The target was a bacterial protein containing an NAD-dependent epimerase/dehydratase domain. The site combined a largely hydrophobic helical stretch, neighbouring loops bearing both nonpolar and hydrogen-bonding groups, and a helical segment with a lysine set between aliphatic residues.

Target sequence: MAADARVALVAGATGLVGREILARLLADKSWSAVHCVGRRKPDSVHPSLVVHLTDSLTEFPAPPVDDVFIALGTTIKVAGSQQAFRAVDFDAVVALARSARAAGATRLGIVSAMGADTESPVFYNRVKGEMEDAVSQLGYNSVVFARPSVLAGDRAVLAQATRPGEQLALVAMRLLKPLIPRNYRVVAAADVAAALVNAVKAGQPGRRVLLSGELQFS

The starting design was a helical minibinder of 92 residues: SEAEEEEKMSPEEKFLLEQAMFMIMFGIEFVTKGLKKYKKEGGKDMKLKKFLLIIIPLTLIVAYFAKDKFGDPEVDELLDILKKLFKELEAA

A model of the two together, with the target as the first chain:
């Protein structure tokens, strides 16, 4: 049988960017099957979708897949500690990428962060940079990092921000926002997903970083 | 009793926290890079120094808000970094 279409794996398919990635993969005939892995089932219903429910991404044995998309992410607040954050944004990402690589995957696309930098004074940015370096050593032929700066929900409305502290913070954020360079500005989740999927589909050998400017025009 | 198990953040609160945390980290990175540039160029660009001195209070306002509203321990670390950057900038 000829090798017709590829098989994809998506982690984080219930998040803002991940749901857009999943939708694009399911709509594209280039992928004959799309696996998703996580704690919750996505809303999508599609004949090509294969759902893997697990409480542990670090112990998940990836099925045979060609292309891996990882849109995992949490905050230190949601995770509860720096250690818990690292467990998701580094340990789970690296373990899943390693498992999928051992299962035959050759292309990897990851949603990272604008400030990803192993030398950053900010812990969050260091973890993202360390994750990028670690997965880049796993032997994938093509590795793409999308580094969106800020993902806007169109809920920039804080209509219920009647408290003085919330209003002051909103003003401060509005005053800081014009200082953000164009390549760091807000990018819609759908645009991030489109750029990442297209770049992984292209499969250019080596490591590629997509910044907000490239995410907006892909 | 049953109310104790439903204390997760709403989607709106998660969005606000994410925006606030991004702005705090942006402020820190911006000042960190600006201070390095200021020192590298001989500490003569007073417009740059004044600009950085404005960014720090704006970033602190967002950080204290995030601390008050969410109690995130990461914010304490970010506040410490900002205070160190402020002292470093004043001394420069």

All structures and binding outcomes described here were computed, not measured. Each round mutated the best design so far, called the template, and was judged against it.

## Round 1: E29Y

In the prediction, the E29Y mutant looked like a large step backward. Glu29, on the binder's second helix, had hydrogen-bonded to the target's Ser120 and Asn125. With tyrosine there, the binder could not be placed reliably, so I can only infer that the ring was a poor fit for this polar spot. The starting design remained the template.

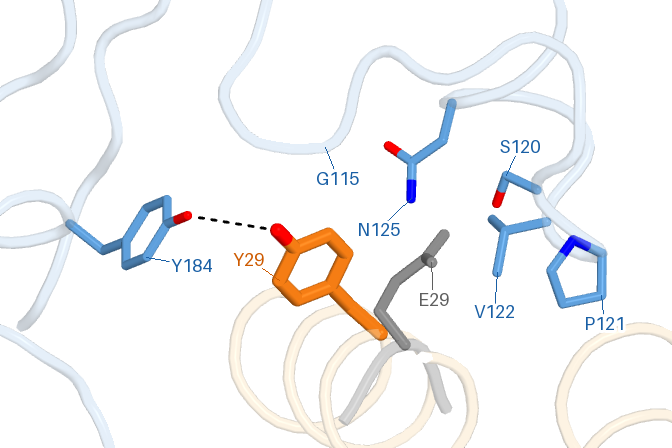
E29Y near target Ser120, Pro121, Val122 and Asn125, with the old side chain in gray, the new one in orange and target residues in blue. In every panel, a dashed line is a polar contact in that particular model; the text follows the consensus of the predictions, so the two can differ.

## Round 2: E6Y

Carrying E6Y, the binder was predicted to attach more firmly. Glu6, on its first helix, had made no lasting contact, whereas Tyr6 lay against the target's Lys77 and Val78. The binder's Glu2 and Glu5 also formed salt bridges with that lysine. The ring probably found useful nonpolar surface on the valine and the lysine's methylenes, helping to settle the helix against the target. This became the template.

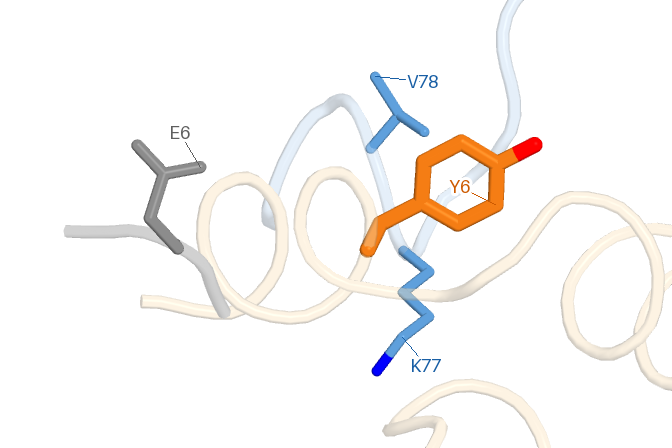
E6Y beside target Lys77 and Val78, with the old binder superposed on the new pose.

## Round 3: E29D

The E29D variant was expected to leave the binder about as able to bind as before. Aspartate preserved the hydrogen bonds to target Ser120 and Asn125 and no longer sat near the like charge of target Asp117, though binder Ile81 slipped off target Val122. Either carboxylate apparently served, and Glu29 stayed.

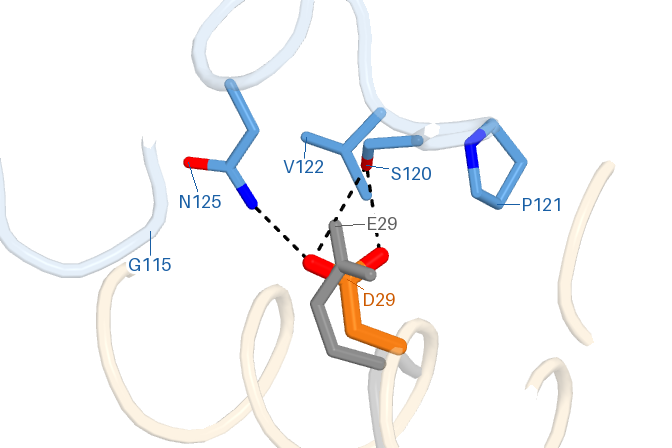
E29D with target Ser120, Pro121, Val122 and Asn125.

## Round 4: A3Y

The A3Y variant was modelled as a worse binder than the template. Alanine and tyrosine both rested on target Val78 from the first helix. Binder Phe15 and Gln19 picked up contacts with target Val157 and Ala152, but target Lys77 lost its packing with binder Glu2 and its salt bridge to binder Glu5. The extra bulk may have nudged the helix away from the lysine. Ala3 was retained.

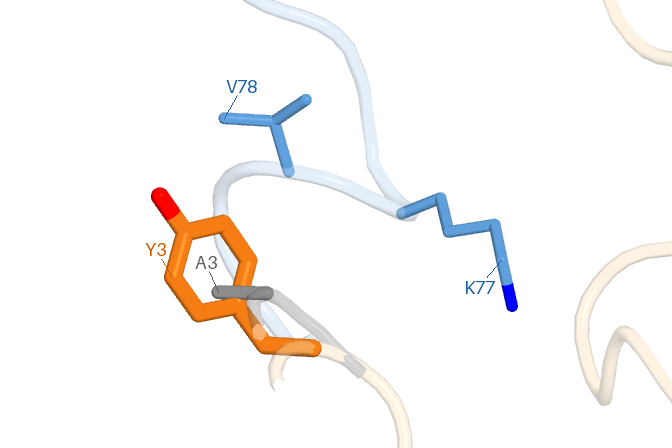
A3Y next to target Lys77 and Val78.

## Round 5: M25V

M25V made for a looser binder in the calculation. Met25, on the second helix, had spanned the target's Val122 and Tyr124, while valine reached only Val122. Binder Gln19 gained target Ala152, and the salt bridge from binder Glu5 to target Lys77 went. The short, branched side chain seemed unable to extend to the tyrosine, and the template was unchanged.

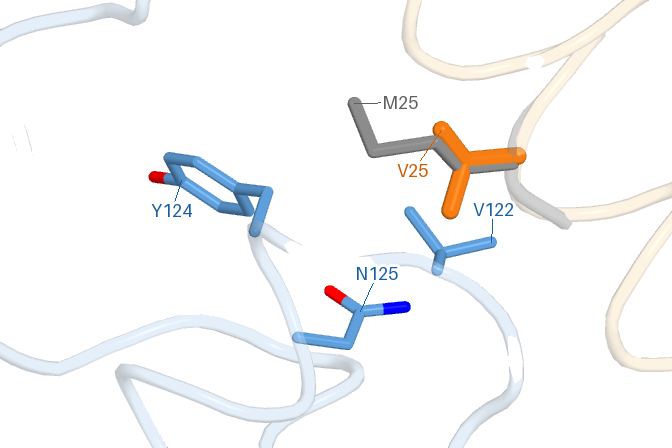
M25V facing target Val122, Tyr124 and Asn125.

## Round 6: E2S and E18R

For the binder carrying E2S and E18R, predicted association was strongly favored over the template. On the first helix, Ser2 traded the glutamate's packing and salt bridge with target Lys77 for a hydrogen bond to that residue's backbone. On the second, Glu18 had only grazed target Val150, whereas Arg18 hydrogen-bonded to the backbone of target Leu151.

The binder's fourth helix gained too, with Pro73 settling on target Ile76 and Lys77, and Glu74 bonding to target Gln82. Binder Lys69 was no longer near the like charge of target Arg163, though binder Ile81 left target Val122. The new backbone bonds plausibly helped, but this round could not separate the mutations. Both were carried forward.

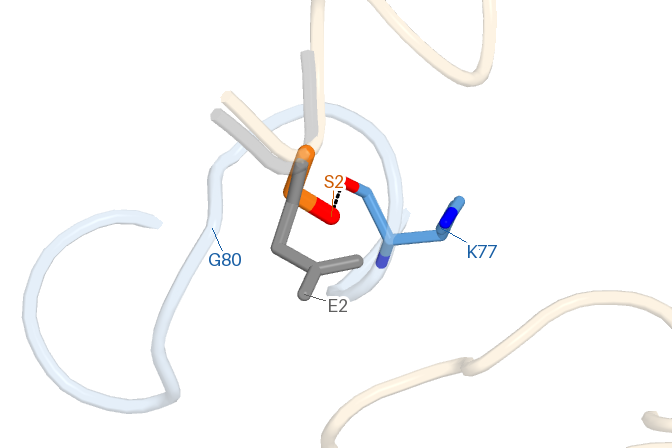
E2S with target Lys77 and Gly80.

## Round 7: F22T

Frankly, the F22T mutant looked like a major setback in the model. Phe22, on the second helix, had nestled among target Met114, Ser149, Val150 and Ile180; threonine met just Val150 and Leu151. Among other shifts, binder Arg18 lost its backbone hydrogen bond and binder Met23 changed partners. A small polar side chain presumably left this mostly hydrophobic patch underfilled. Phe22 stayed.

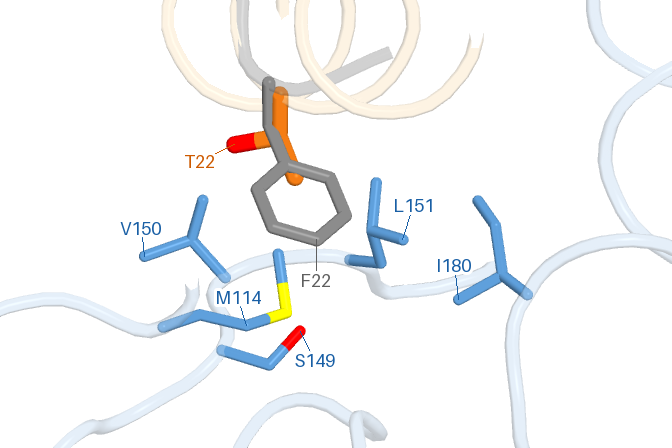
F22T among target Met114, Ser149, Val150, Leu151 and Ile180.

## Round 8: M25R

With M25R, the binder was expected to hold the target more firmly. Arginine covered target Val122 and Tyr124 as methionine had, with no salt bridge, which suggested that its long aliphatic stem was doing the packing. On the binder's fourth helix, Glu77 gained packing and a backbone hydrogen bond with target Phe123, and Ile81 returned to target Val122, while Glu74 let go of target Gln82. That rearrangement may have contributed. This became the template.

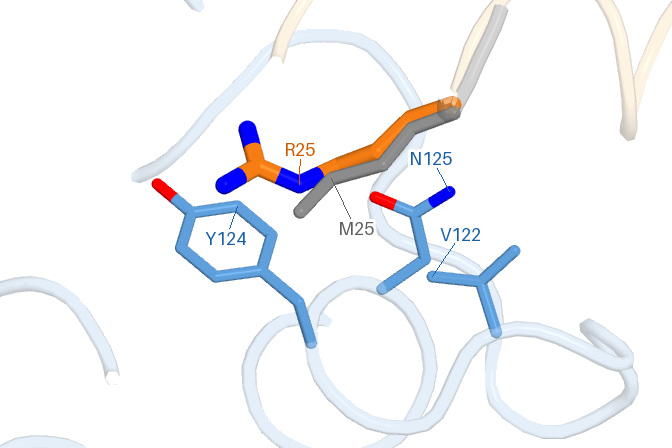
M25R against target Val122, Tyr124 and Asn125.

## Round 9: R25I

The R25I variant was predicted to leave the binder far less able to bind. Isoleucine kept target Val122 but lost Tyr124, as valine had. Hydrophobicity alone was apparently no substitute for reach, and Arg25 was kept.

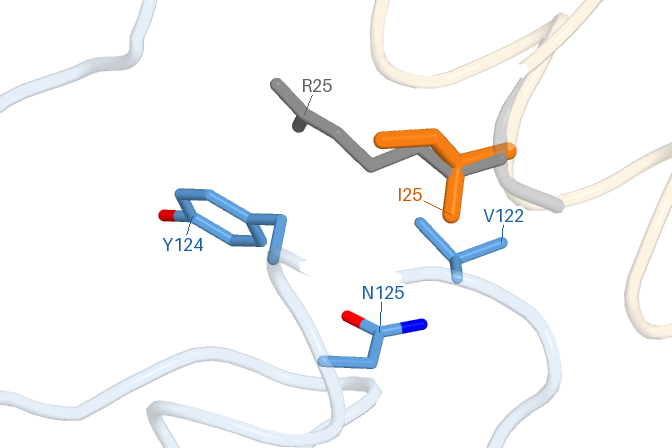
R25I beside target Val122, Tyr124 and Asn125.

## Round 10: L17I

The L17I variant was computed to be about as good a binder as the template. Leu17, on the second helix, had just brushed target Lys77, and isoleucine leaned on it more fully. The closer contact brought no evident benefit, so Leu17 remained.

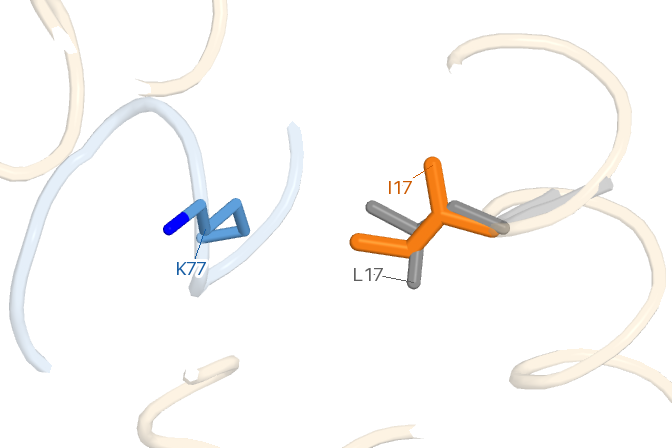
L17I next to target Lys77.

## Round 11: F30V and E74V

Together, F30V and E74V gave a much looser binder in the prediction. Phe30, on the second helix, had rested on target Leu179, and valine there found no steady partner. On the fourth helix, Val74 still touched target Ile76, as the glutamate had. Binder Phe15 also lost target Val150, and binder Pro73 lost target Lys77. The missing ring was a tempting explanation, but removing the charge could have mattered too. Neither mutation was tested alone, and neither was kept.

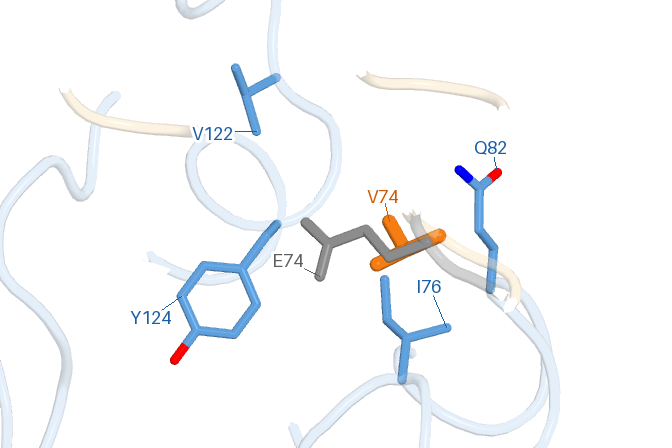
E74V with target Ile76, Gln82, Val122 and Tyr124.

## Round 12: R25Q

For the binder carrying R25Q, modelled association was strongly disfavored relative to the template. Glutamine held target Val122 but not Tyr124. Binder Glu77 also gave up its contacts with target Phe123, and binder Ile81 left Val122. Since glutamine also fell short, branching near the backbone seemed not to be the whole problem at this position. Arg25 stayed.

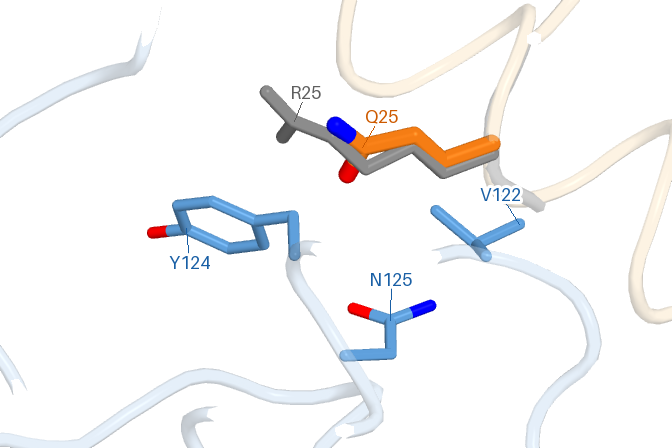
R25Q near target Val122, Tyr124 and Asn125.

## Round 13: M23F

The M23F mutant looked like a wash in the calculation. From the second helix, phenylalanine kept methionine's contacts with target Met173, Lys177 and Ile180 and added Leu176. Binder Gln19 gained target Met173, while binder Val62 lost target Ala172. This greasy face appeared to accept either nonpolar side chain, and the template kept Met23.

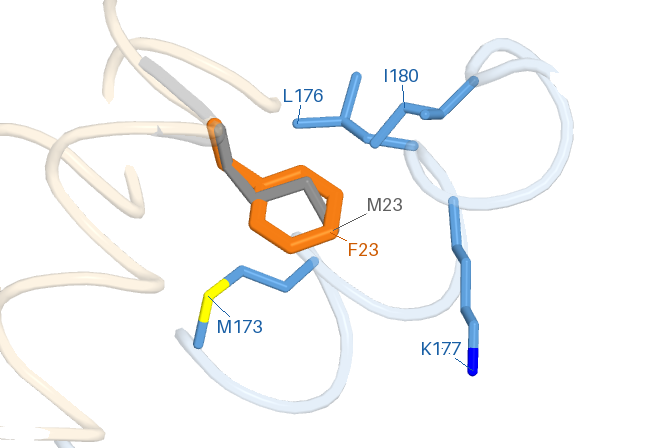
M23F against target Met173, Leu176, Lys177 and Ile180.

## Round 14: F65W

Carrying F65W, the binder was predicted to attach with about equal firmness. Phe65, on the third helix, had lain over target Glu166 and Ala169, and tryptophan extended that footprint to Met173. There seemed to be room for the larger ring but little reward for it, so it was not adopted.

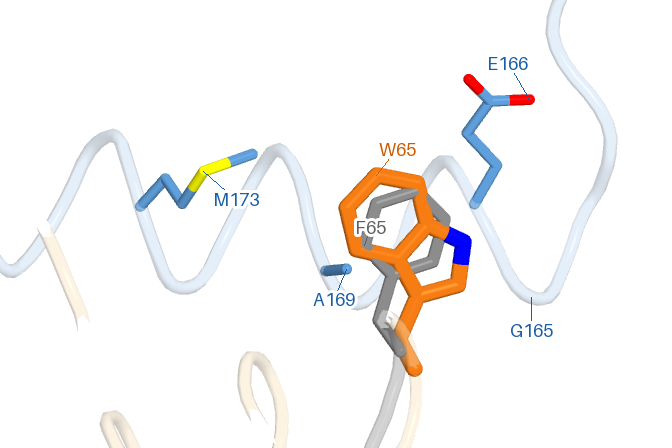
F65W over target Gly165, Glu166, Ala169 and Met173.

## Round 15: F15A

The F15A variant was expected to bind about as well as the template. Phe15, on the second helix, had covered target Val150, Leu151 and Ala152, whereas alanine only skimmed Gly153 and Asp154. The contacts did not explain why losing that packing cost so little. Phe15 was left in place.

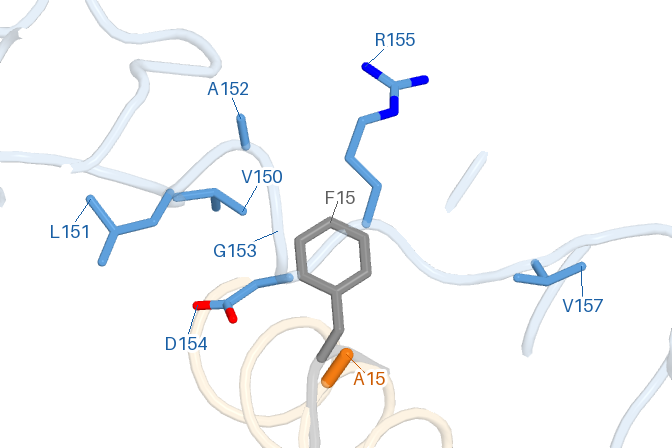
F15A along target Val150, Leu151, Ala152, Gly153 and Asp154.

## Round 16: F22Y and R25V

The variant with F22Y and R25V was modelled as a far worse binder than the template. Tyr22 kept target Ser149 and Val150 but lost Met114 and Ile180, perhaps because its hydroxyl displaced the ring. Val25 kept target Val122 and again missed Tyr124. Valine had already fared poorly there, so the tyrosine's share of the loss was unclear. Both were dropped.

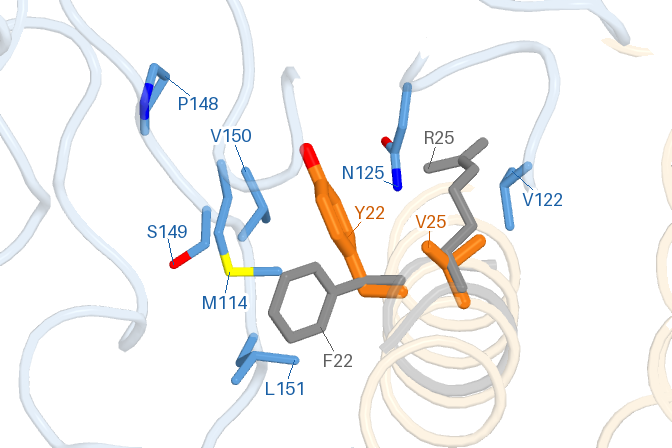
F22Y and R25V with target Met114, Val122, Asn125, Ser149 and Val150.

## Round 17: R25L

R25L was predicted to make the binder much looser. Leucine touched target Val122 without arginine's contact to Tyr124, and binder Phe15 came off target Val150. Insufficient reach was again the simplest reading, and Arg25 remained.

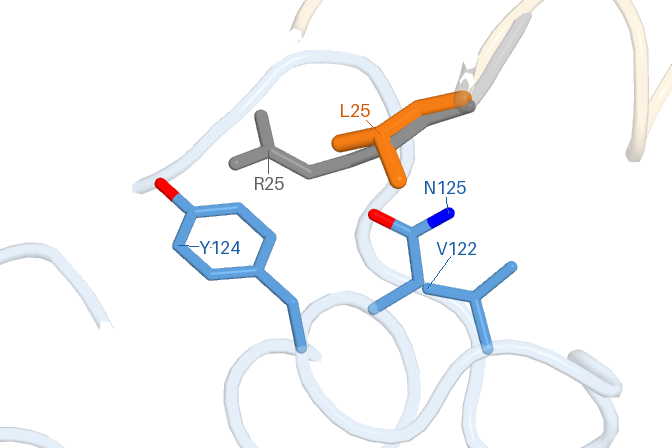
R25L facing target Val122, Tyr124 and Asn125.

## Round 18: R18L

For the binder carrying R18L, computed association was on par with the template. In this template, Arg18 made only glancing contact with target Leu16 and the loop from Val150 to Gly153. Leucine was similarly marginal, near target Thr75 and Val150. The binder's own Leu16 and Ala20 gained target Met173, while its Phe15 lost target Ala152. Arginine therefore seemed dispensable here, although the template kept it.

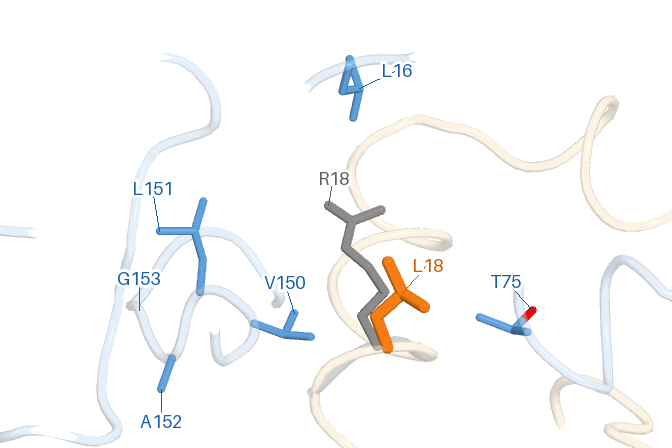
R18L near target Leu16, Thr75, Val150, Leu151, Ala152 and Gly153.

## The best design and what the target wanted

The best design was the template from round 8, carrying E2S, E6Y, E18R and M25R. It was predicted to bind far better than the start, with a confidently modelled interface.

Its sequence: SSAEEYEKMSPEEKFLLRQAMFMIRFGIEFVTKGLKKYKKEGGKDMKLKKFLLIIIPLTLIVAYFAKDKFGDPEVDELLDILKKLFKELEAA

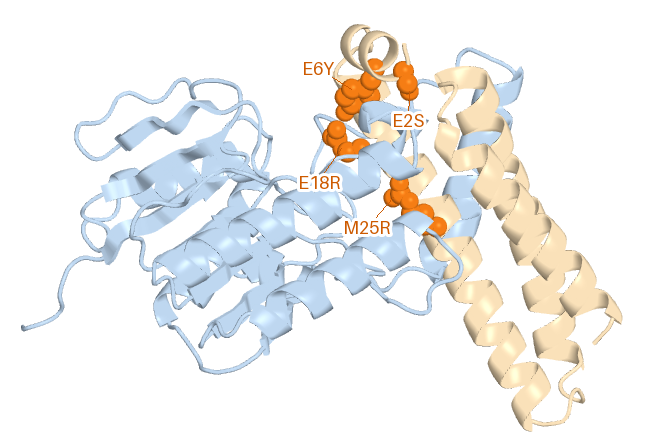
The whole final complex, with the target in pale blue, the binder in pale orange and the side chains that differ from the start as orange spheres.

The predictions favored a binder anchored by its second helix. That meant phenylalanine at position 22 against target Met114, Val150 and Ile180, and a carboxylate of either length at 29 for target Ser120 and Asn125. Position 25 needed a long, flexible side chain spanning target Val122 and Tyr124, with arginine ahead of methionine. On the first helix, they favored tyrosine at 6 and a small alanine at 3 beside target Lys77 and Val78. Serine at 2 was favored together with arginine at 18, though leucine later did as well at 18.

The binder's third helix laid Phe51, Ile55, Leu58, Ile61 and Val62 along the target's hydrophobic stretch from Leu168 to Leu179, but those positions went untested. Larger rings at binder positions 23 and 65, isoleucine at 17 and alanine at 15 made little predicted difference. The predictions argued against tyrosine at 3 or 29, threonine at 22, the paired valines at 30 and 74, and valine, isoleucine, leucine or glutamine at 25, all four of which fell short of the target's Tyr124.